Changing a minibinder against a YecA family protein

The target is a YecA family protein from Gammaproteobacteria: MSPDHDELADLFLALGALHPPAELDGYAAGFLSAGGRLEKDAWLKHCGELLDCDIPNPDDAVQLFKVYQAALESMTAGDIALDLLLPGDDFGLDQRIASLGQWCQGFLTGFAMAGKTGALAVGEISEDLSEALSDLAAIAQISPDESGDEDGEQDFFSVCEYVRVAAMSVFLECNQKSRQTAVEPPRLH

The starting binder is a 67-residue miniprotein: MRRDRRERRIRLIKRMWRLLYRYFGPSFSPELRRRFEYVMDHADSEDFIPEFLEVYAAIRAERRARR

Predicted complex (target, then binder):
């Protein structure tokens, strides 16, 4: 089942997390997009490191694992309409922009982390995807003080749609190549 | 400031169009592919933003119908 943003936001507050649930959702998407896959216990270790906290409560662990499961399900469905775990329309535009920026930051962190584990062949990213990753980095820096007028709302919508398409494009390219590579594990010194 | 936001939006829409064509284009219906390619050829001004969004919505609707 899809995670609930407001319930996760309450959990994150209780855990003392510095960043919103969007960061974790983006991290899952980025890790998966690079071809990374995690078992439940490994995912929870990643959550603890990203959130800088212990996760001793099994009910909290279930909630956090739902983020991973939903991201995997959404991305493997191959739909353009990737779900982004963002605050709803009842939140101010500044909060939604900040969360989108954190989603993009999480995505880049997860993508890089999966690359370090050998899930992705280094240097084989297309020029279009390299540009897309740079765009996500720039989006992560957009000021949350942007105005809530009609132009600002349309800009936010366009940026969100770009983020969905960019993230899915990274997933589609890298996961076809990852399948071919996973048959022979590398030996490194 | 407003000019900078509009330029960013146009740039991102163009890049979104290239990604859509590359990674999803083989699955477009012939009608949507024709419309898509027309928009790609004319995507140099924000006057085509409404047409971009209309074609994008049609692509999403077509893919939802396949589910």
């Amino acid at each position: 089942m899809s995670p609930d943003h407001d319930e996760l936001a309450d959990l994150f507050l209780a855990l003392g997390a510095l960043h919103p649930p969007a960061e974790l959702d983006g991290y899952a998407a980025g890790f998966l997009s690079a071809g990374g896959r995690l078992e439940k216990d490994a995912w929870l270790k990643h959550c603890g490191e990203l959130l800088d906290c212990d996760i001793p409560n099994p009910d909290d662990a279930v909630q956090l694992f739902k983020v991973y499961q939903a991201a995997l399900e959404s991305m493997t469905a191959g739909d353009i309409a990737l779900d982004l775990l963002l605050p709803g329309d009842d939140f101010g535009l500044d909060q939604r922009i900040a969360s989108l920026g954190q989603w993009c930051q999480g995505f880049l962190t997860g993508f890089a982390m999966a690359g370090k584990t050998g899930a992705l062949a280094v240097g084989e990213i297309s020029e279009d995807l390299s540009e897309a990753l740079s765009d996500l980095a720039a989006i992560a820096q957009i000021s949350p003080d942007e105005s809530g007028d009609e132009d600002g709302e349309q800009d936010f919508f366009s940026v969100c749609e770009y983020v969905r398409v960019a993230a899915m494009s990274v997933f589609l390219e890298c996961n076809q190549k990852s399948r071919q590579t996973a048959v022979e594990p590398p030996r490194l010194h | 400031m407003r000019r900078d936001r509009r330029e960013r939006r146009i740039r991102l829409i163009k890049r979104m169009w290239r990604l859509l064509y590359r990674y999803f284009g083989p699955s477009f219906s012939p009608e949507l592919r024709r419309r898509f390619e027309y928009v790609m050829d004319h995507a140099d001004s924000e006057d085509f933003i409404p047409e971009f969004l209309e074609v994008y919505a049609a692509i999403r609707a077509e893919r939802r119908a396949r589910r």

The site is largely helical, with acidic target residues such as D135, D155 and E161 around a hydrophobic stretch that includes Y162, V165, L172 and the loop residue I80. The binder meets it with its first and third helices. Below, positions up to 67 are the binder's and higher ones are the target's.

All structures and effects here come from a prediction model and may not reflect real binding. Each mutant is made from and compared with the template, the best design so far, which is initially the starting binder.

With I13P, predicted affinity falls far below the template's. I13, in the first helix, only grazes S158, and proline makes no steady contact. So little is lost there that the likelier cause is proline distorting the helix.

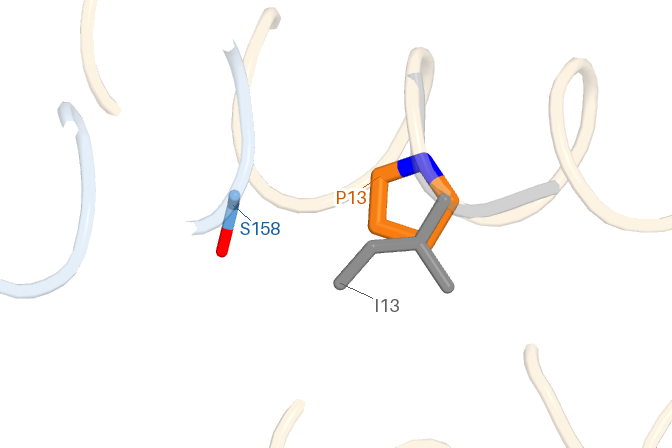
I13P near target S158, with the old side chain gray, the new one orange and target residues blue. Throughout, dashed lines are the polar contacts of just the one model drawn; the description keeps to bonds found in a majority of the models.

Computed against the template, L12V, M16F and Y23F together are negative for binding. In the first helix, L12 rests on D135 and Y162, while valine hardly reaches Y162. F16 keeps methionine's partners. F23 still packs on L129, S169 and E173, but lacks the hydroxyl that hydrogen bonds to S126 and E173. No one change can be blamed.

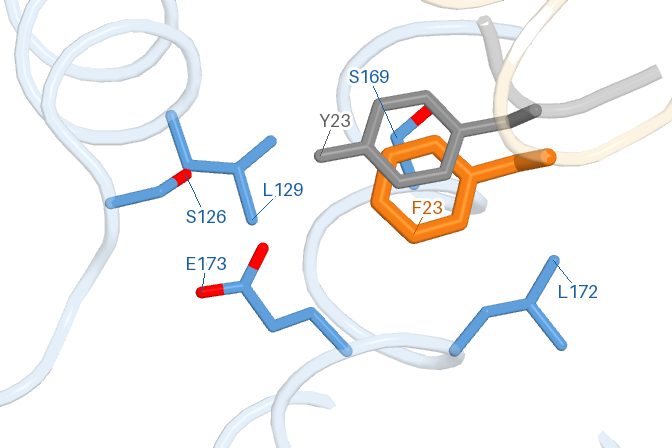
Y23F among target S126, L129, S169, L172 and E173.

Try L12F, R15Q and Y56I, and modelled binding drops steeply. The changes replace the leucine against Y162, the arginine paired with E131 and D135, and a third-helix tyrosine hydrogen bonded to E161. The model cannot place this mutant confidently, so there are no new contacts to interpret.

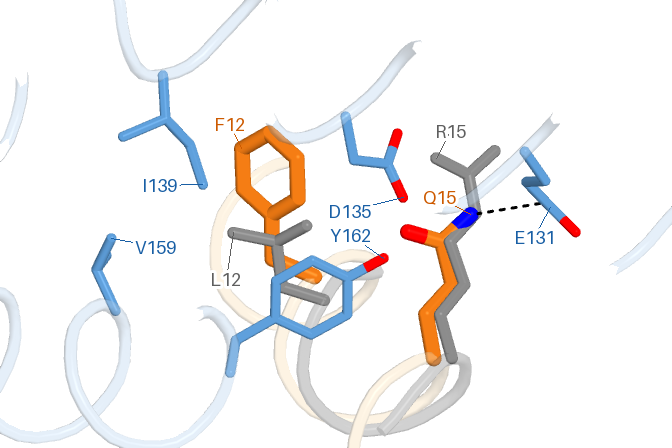
L12F and R15Q with target E131, D135, V159 and Y162.

With Y23Q, predicted affinity is diminished. Glutamine hydrogen bonds to S169 and touches L172, but gives up tyrosine's contacts with S126, L129 and E173. New polar bonds apparently cannot replace the ring's reach.

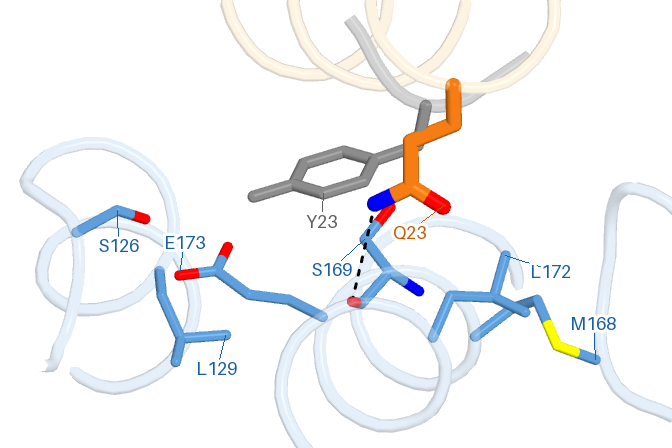
Y23Q with target S126, L129, S169, L172 and E173.

The computed outcome for I59V is roughly flat. Both side chains only brush I80 from the third helix, so removing a methyl group probably matters little. The template keeps I59.

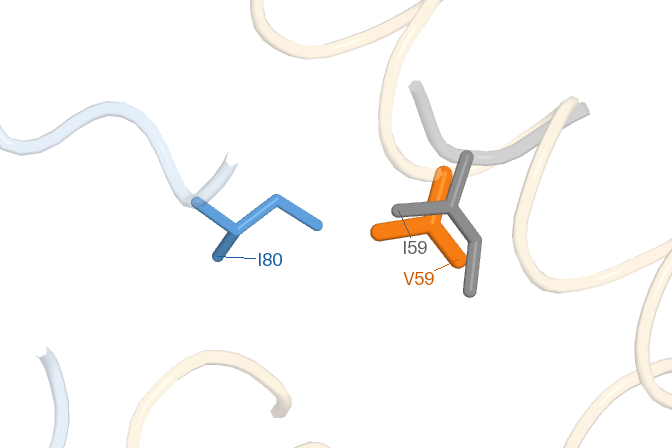
I59V beside target I80.

Try R9K, F24L and R60E, and binding drops sharply, per the model. K9 pairs with D155, where arginine paired with D151. F24, in the first helix, spans I80 and L172, but leucine reaches only I80. In the third helix, E60 turns a salt bridge with E161 into a meeting of negative charges. Repulsion and lost packing could both contribute.

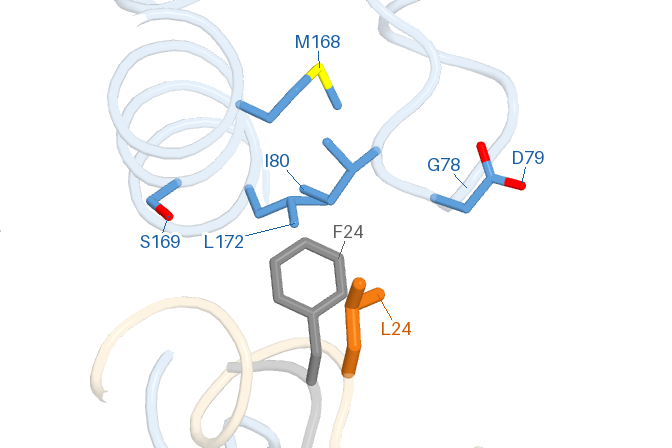
F24L with target I80, M168 and L172.

With R8M, R15Q and L19I, expected affinity is greatly diminished. M8 trades a salt bridge with D155 for packing on A138, I139 and I142. Q15 hydrogen bonds to E131 but loses the salt bridges to it and D135. I19 keeps leucine's partners and adds V165. Removing positive charge from a helix facing so much acid is a plausible cause.

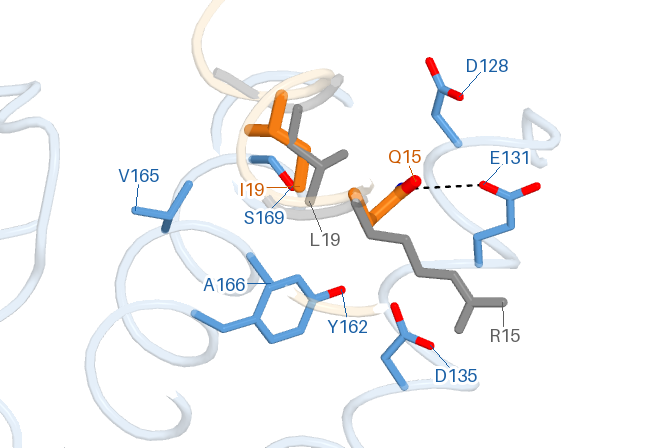
L19I and R15Q with target E131, D135, Y162, V165 and A166.

Against the template, R15K, L53I and R60Y compute as negative for binding. K15 keeps its salt bridges, and I53, in the third helix, loses a faint touch on F157. Y60 packs on A81 instead of pairing with E161. That lost pairing may matter, though it is not tested alone.

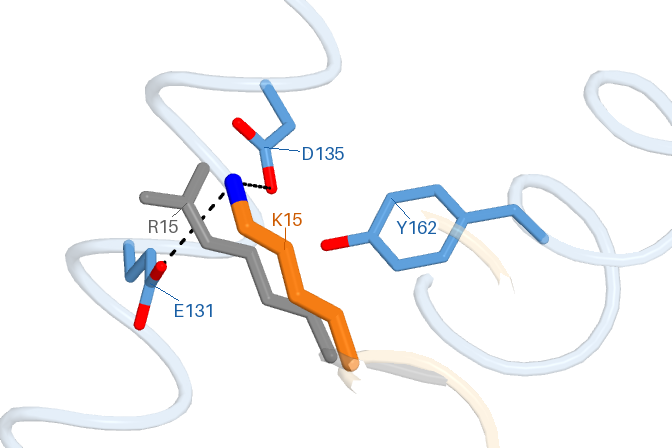
R15K with target E131, D135 and Y162.

Try F24M, and modelled binding drops. Methionine still touches I80 and L172, so the contacts explain little. A flexible chain may cover this patch less well than a rigid ring.

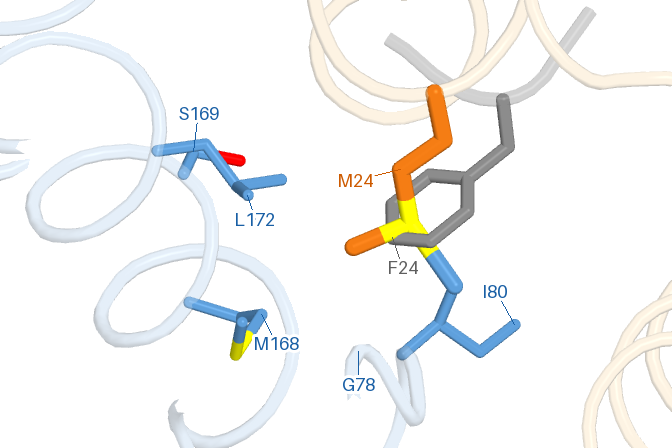
F24M with target I80, M168 and L172.

With R67Y, predicted affinity stays about the same. The binder's last residue goes from skimming D79 to skimming A77, and neither contact seems important. The template keeps R67.

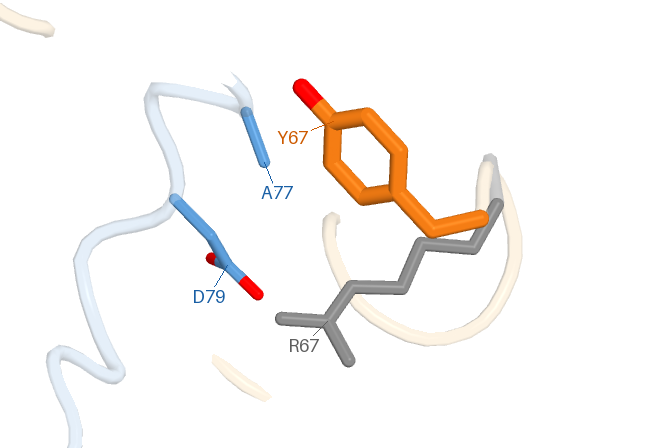
R67Y near target A77 and D79.

The computed outcome for R5L, L12V and R63Y is negative for binding. Early in the first helix, L5 swaps a salt bridge with D151 for packing that includes I97, F156 and V159. V12 touches V159 and Y162 but leaves D135, and Y63, in the third helix, loosens arginine's contact with I80. The new hydrophobic contacts apparently do not cover the losses.

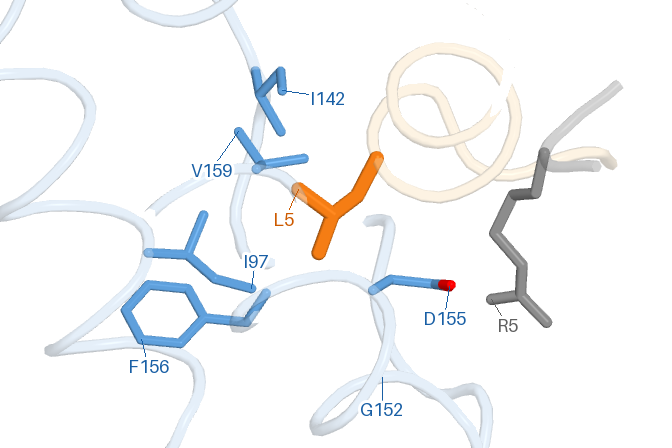
R5L with target I97, D155, F156 and V159, the old binder laid onto the new pose.

Try Y23L, and binding drops, per the model. Leucine packs on S169 and L172 but, like glutamine, misses S126, L129 and E173. With polar and nonpolar replacements both faring worse, this position seems to need tyrosine's length and ring, and perhaps its hydroxyl.

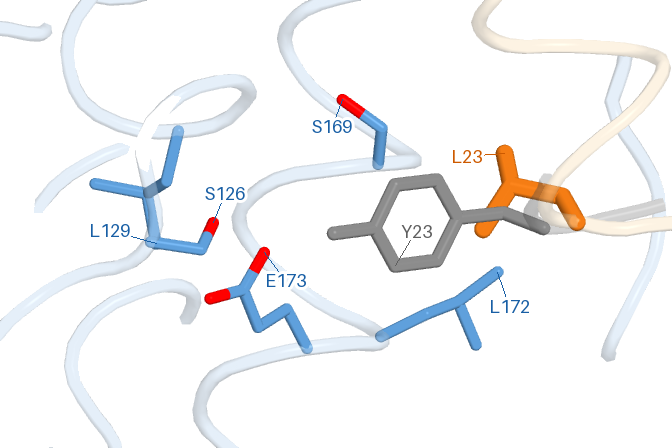
Y23L with target S126, L129, S169, L172 and E173.

With L12P, predicted affinity is much diminished. Leucine's packing on D135 and Y162 fades to a graze, and R2, R5 and R8 lose their salt bridges. Proline probably both removes a useful side chain and disturbs the start of the helix.

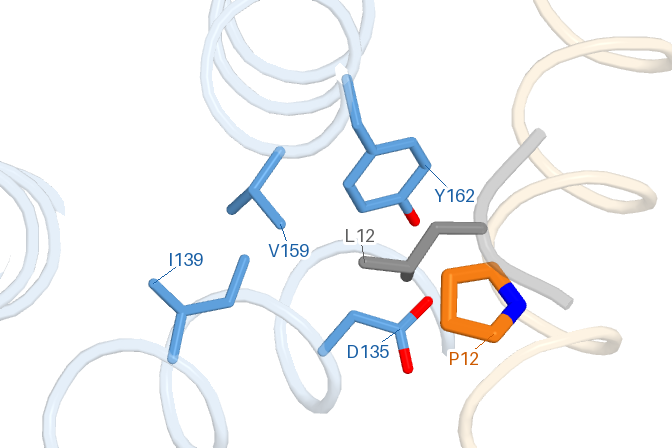
L12P with target D135, V159 and Y162.

Computed against the template, F24W is positive for binding. Tryptophan keeps I80 and L172, adds M168, and hydrogen bonds to the backbone of G78. The gain comes even though Y23 loses its bond to S126. Given the leucine and methionine mutants, a broad aromatic face seems to suit this patch. This mutant becomes the template.

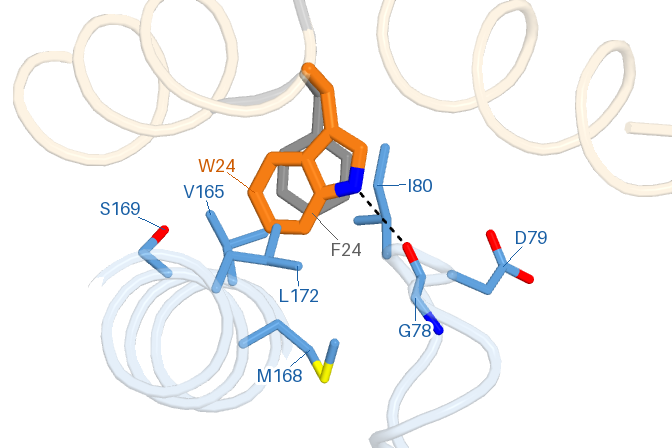
F24W with target G78, I80, M168 and L172.

Try R9L, E46P and R63L, and modelled binding rises. L9 gives up salt bridges with D151 and D155 but still packs on D155 and S158, while R5 switches from D151 to D155. L63 loses a salt bridge with D79 and stays on I80. Position 46 has no steady target contact before or after, and lies in a loop, where proline is often tolerated. The leucines may supply all the packing needed, but no single change can take the credit. All three enter the template.

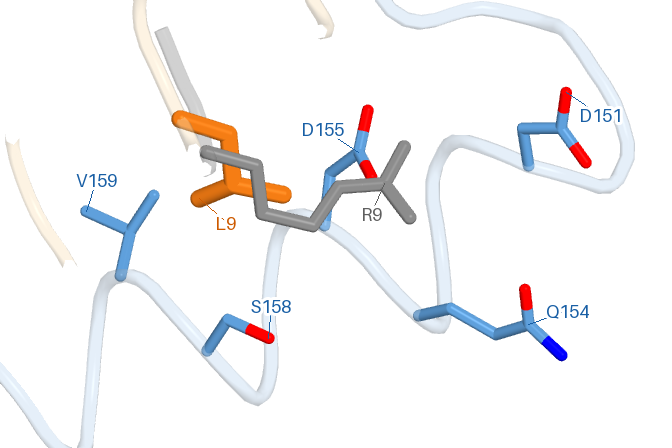
R9L with target D151, D155 and S158.

With R15K, predicted affinity is diminished versus this template. Lysine forms salt bridges with E131 and D135, yet no longer packs on D135. Charge alone seems insufficient, and arginine's broad, flat tip may fit better. R15 stays.

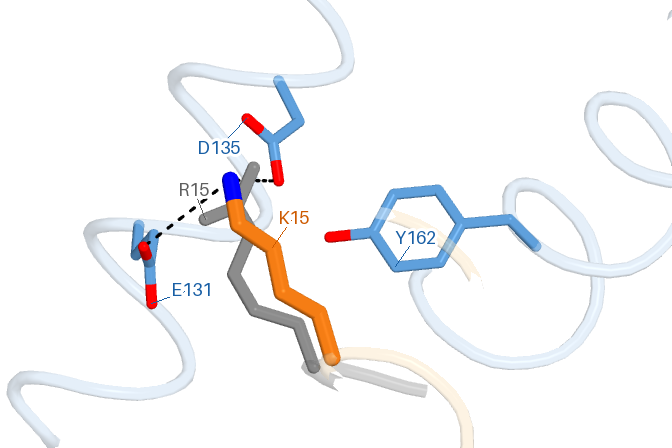
R15K with target E131 and D135, and Y162 nearby.

The best design carries R9L, F24W, E46P and R63L, and is predicted to bind far better than the start: MRRDRRERLIRLIKRMWRLLYRYWGPSFSPELRRRFEYVMDHADSPDFIPEFLEVYAAIRAELRARR

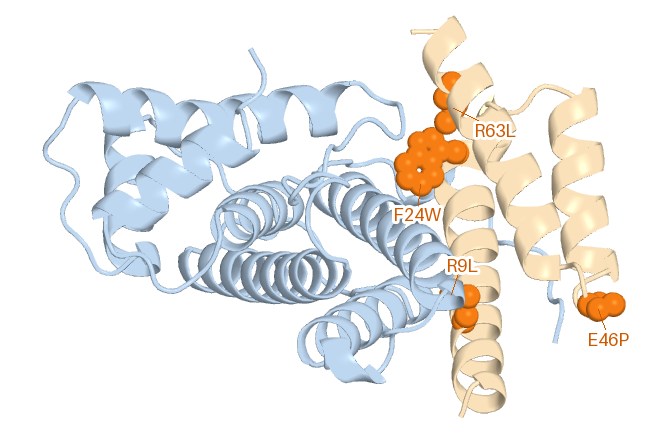
The final complex, with the target pale blue, the binder pale orange and the changed side chains as orange spheres.

The predictions favor an unbroken first helix with a hydrophobic face. In the confidently modelled final complex, L12, M16, L19 and L20 cover the target's V159, Y162, V165 and A166, while W17 and Y21 meet its tail around P186. The clearest preferences are for large aromatics: tyrosine at 23, reaching L129 and E173, and tryptophan at 24, over I80, M168 and L172.

Around this core, the predictions favor arginine at 15, against D135. R5, R18 and R22 also pair with target acids, and Y56 and R60 hold E161 from the third helix, though none of these is tested alone. Leucine can serve at 9 and 63, and positions 59 and 67 tolerate the changes tried. The models argue against proline at 12 or 13, smaller side chains at 23 or 24, lysine at 15 and, less certainly, a shortened side chain at 12 or a negative charge facing E161.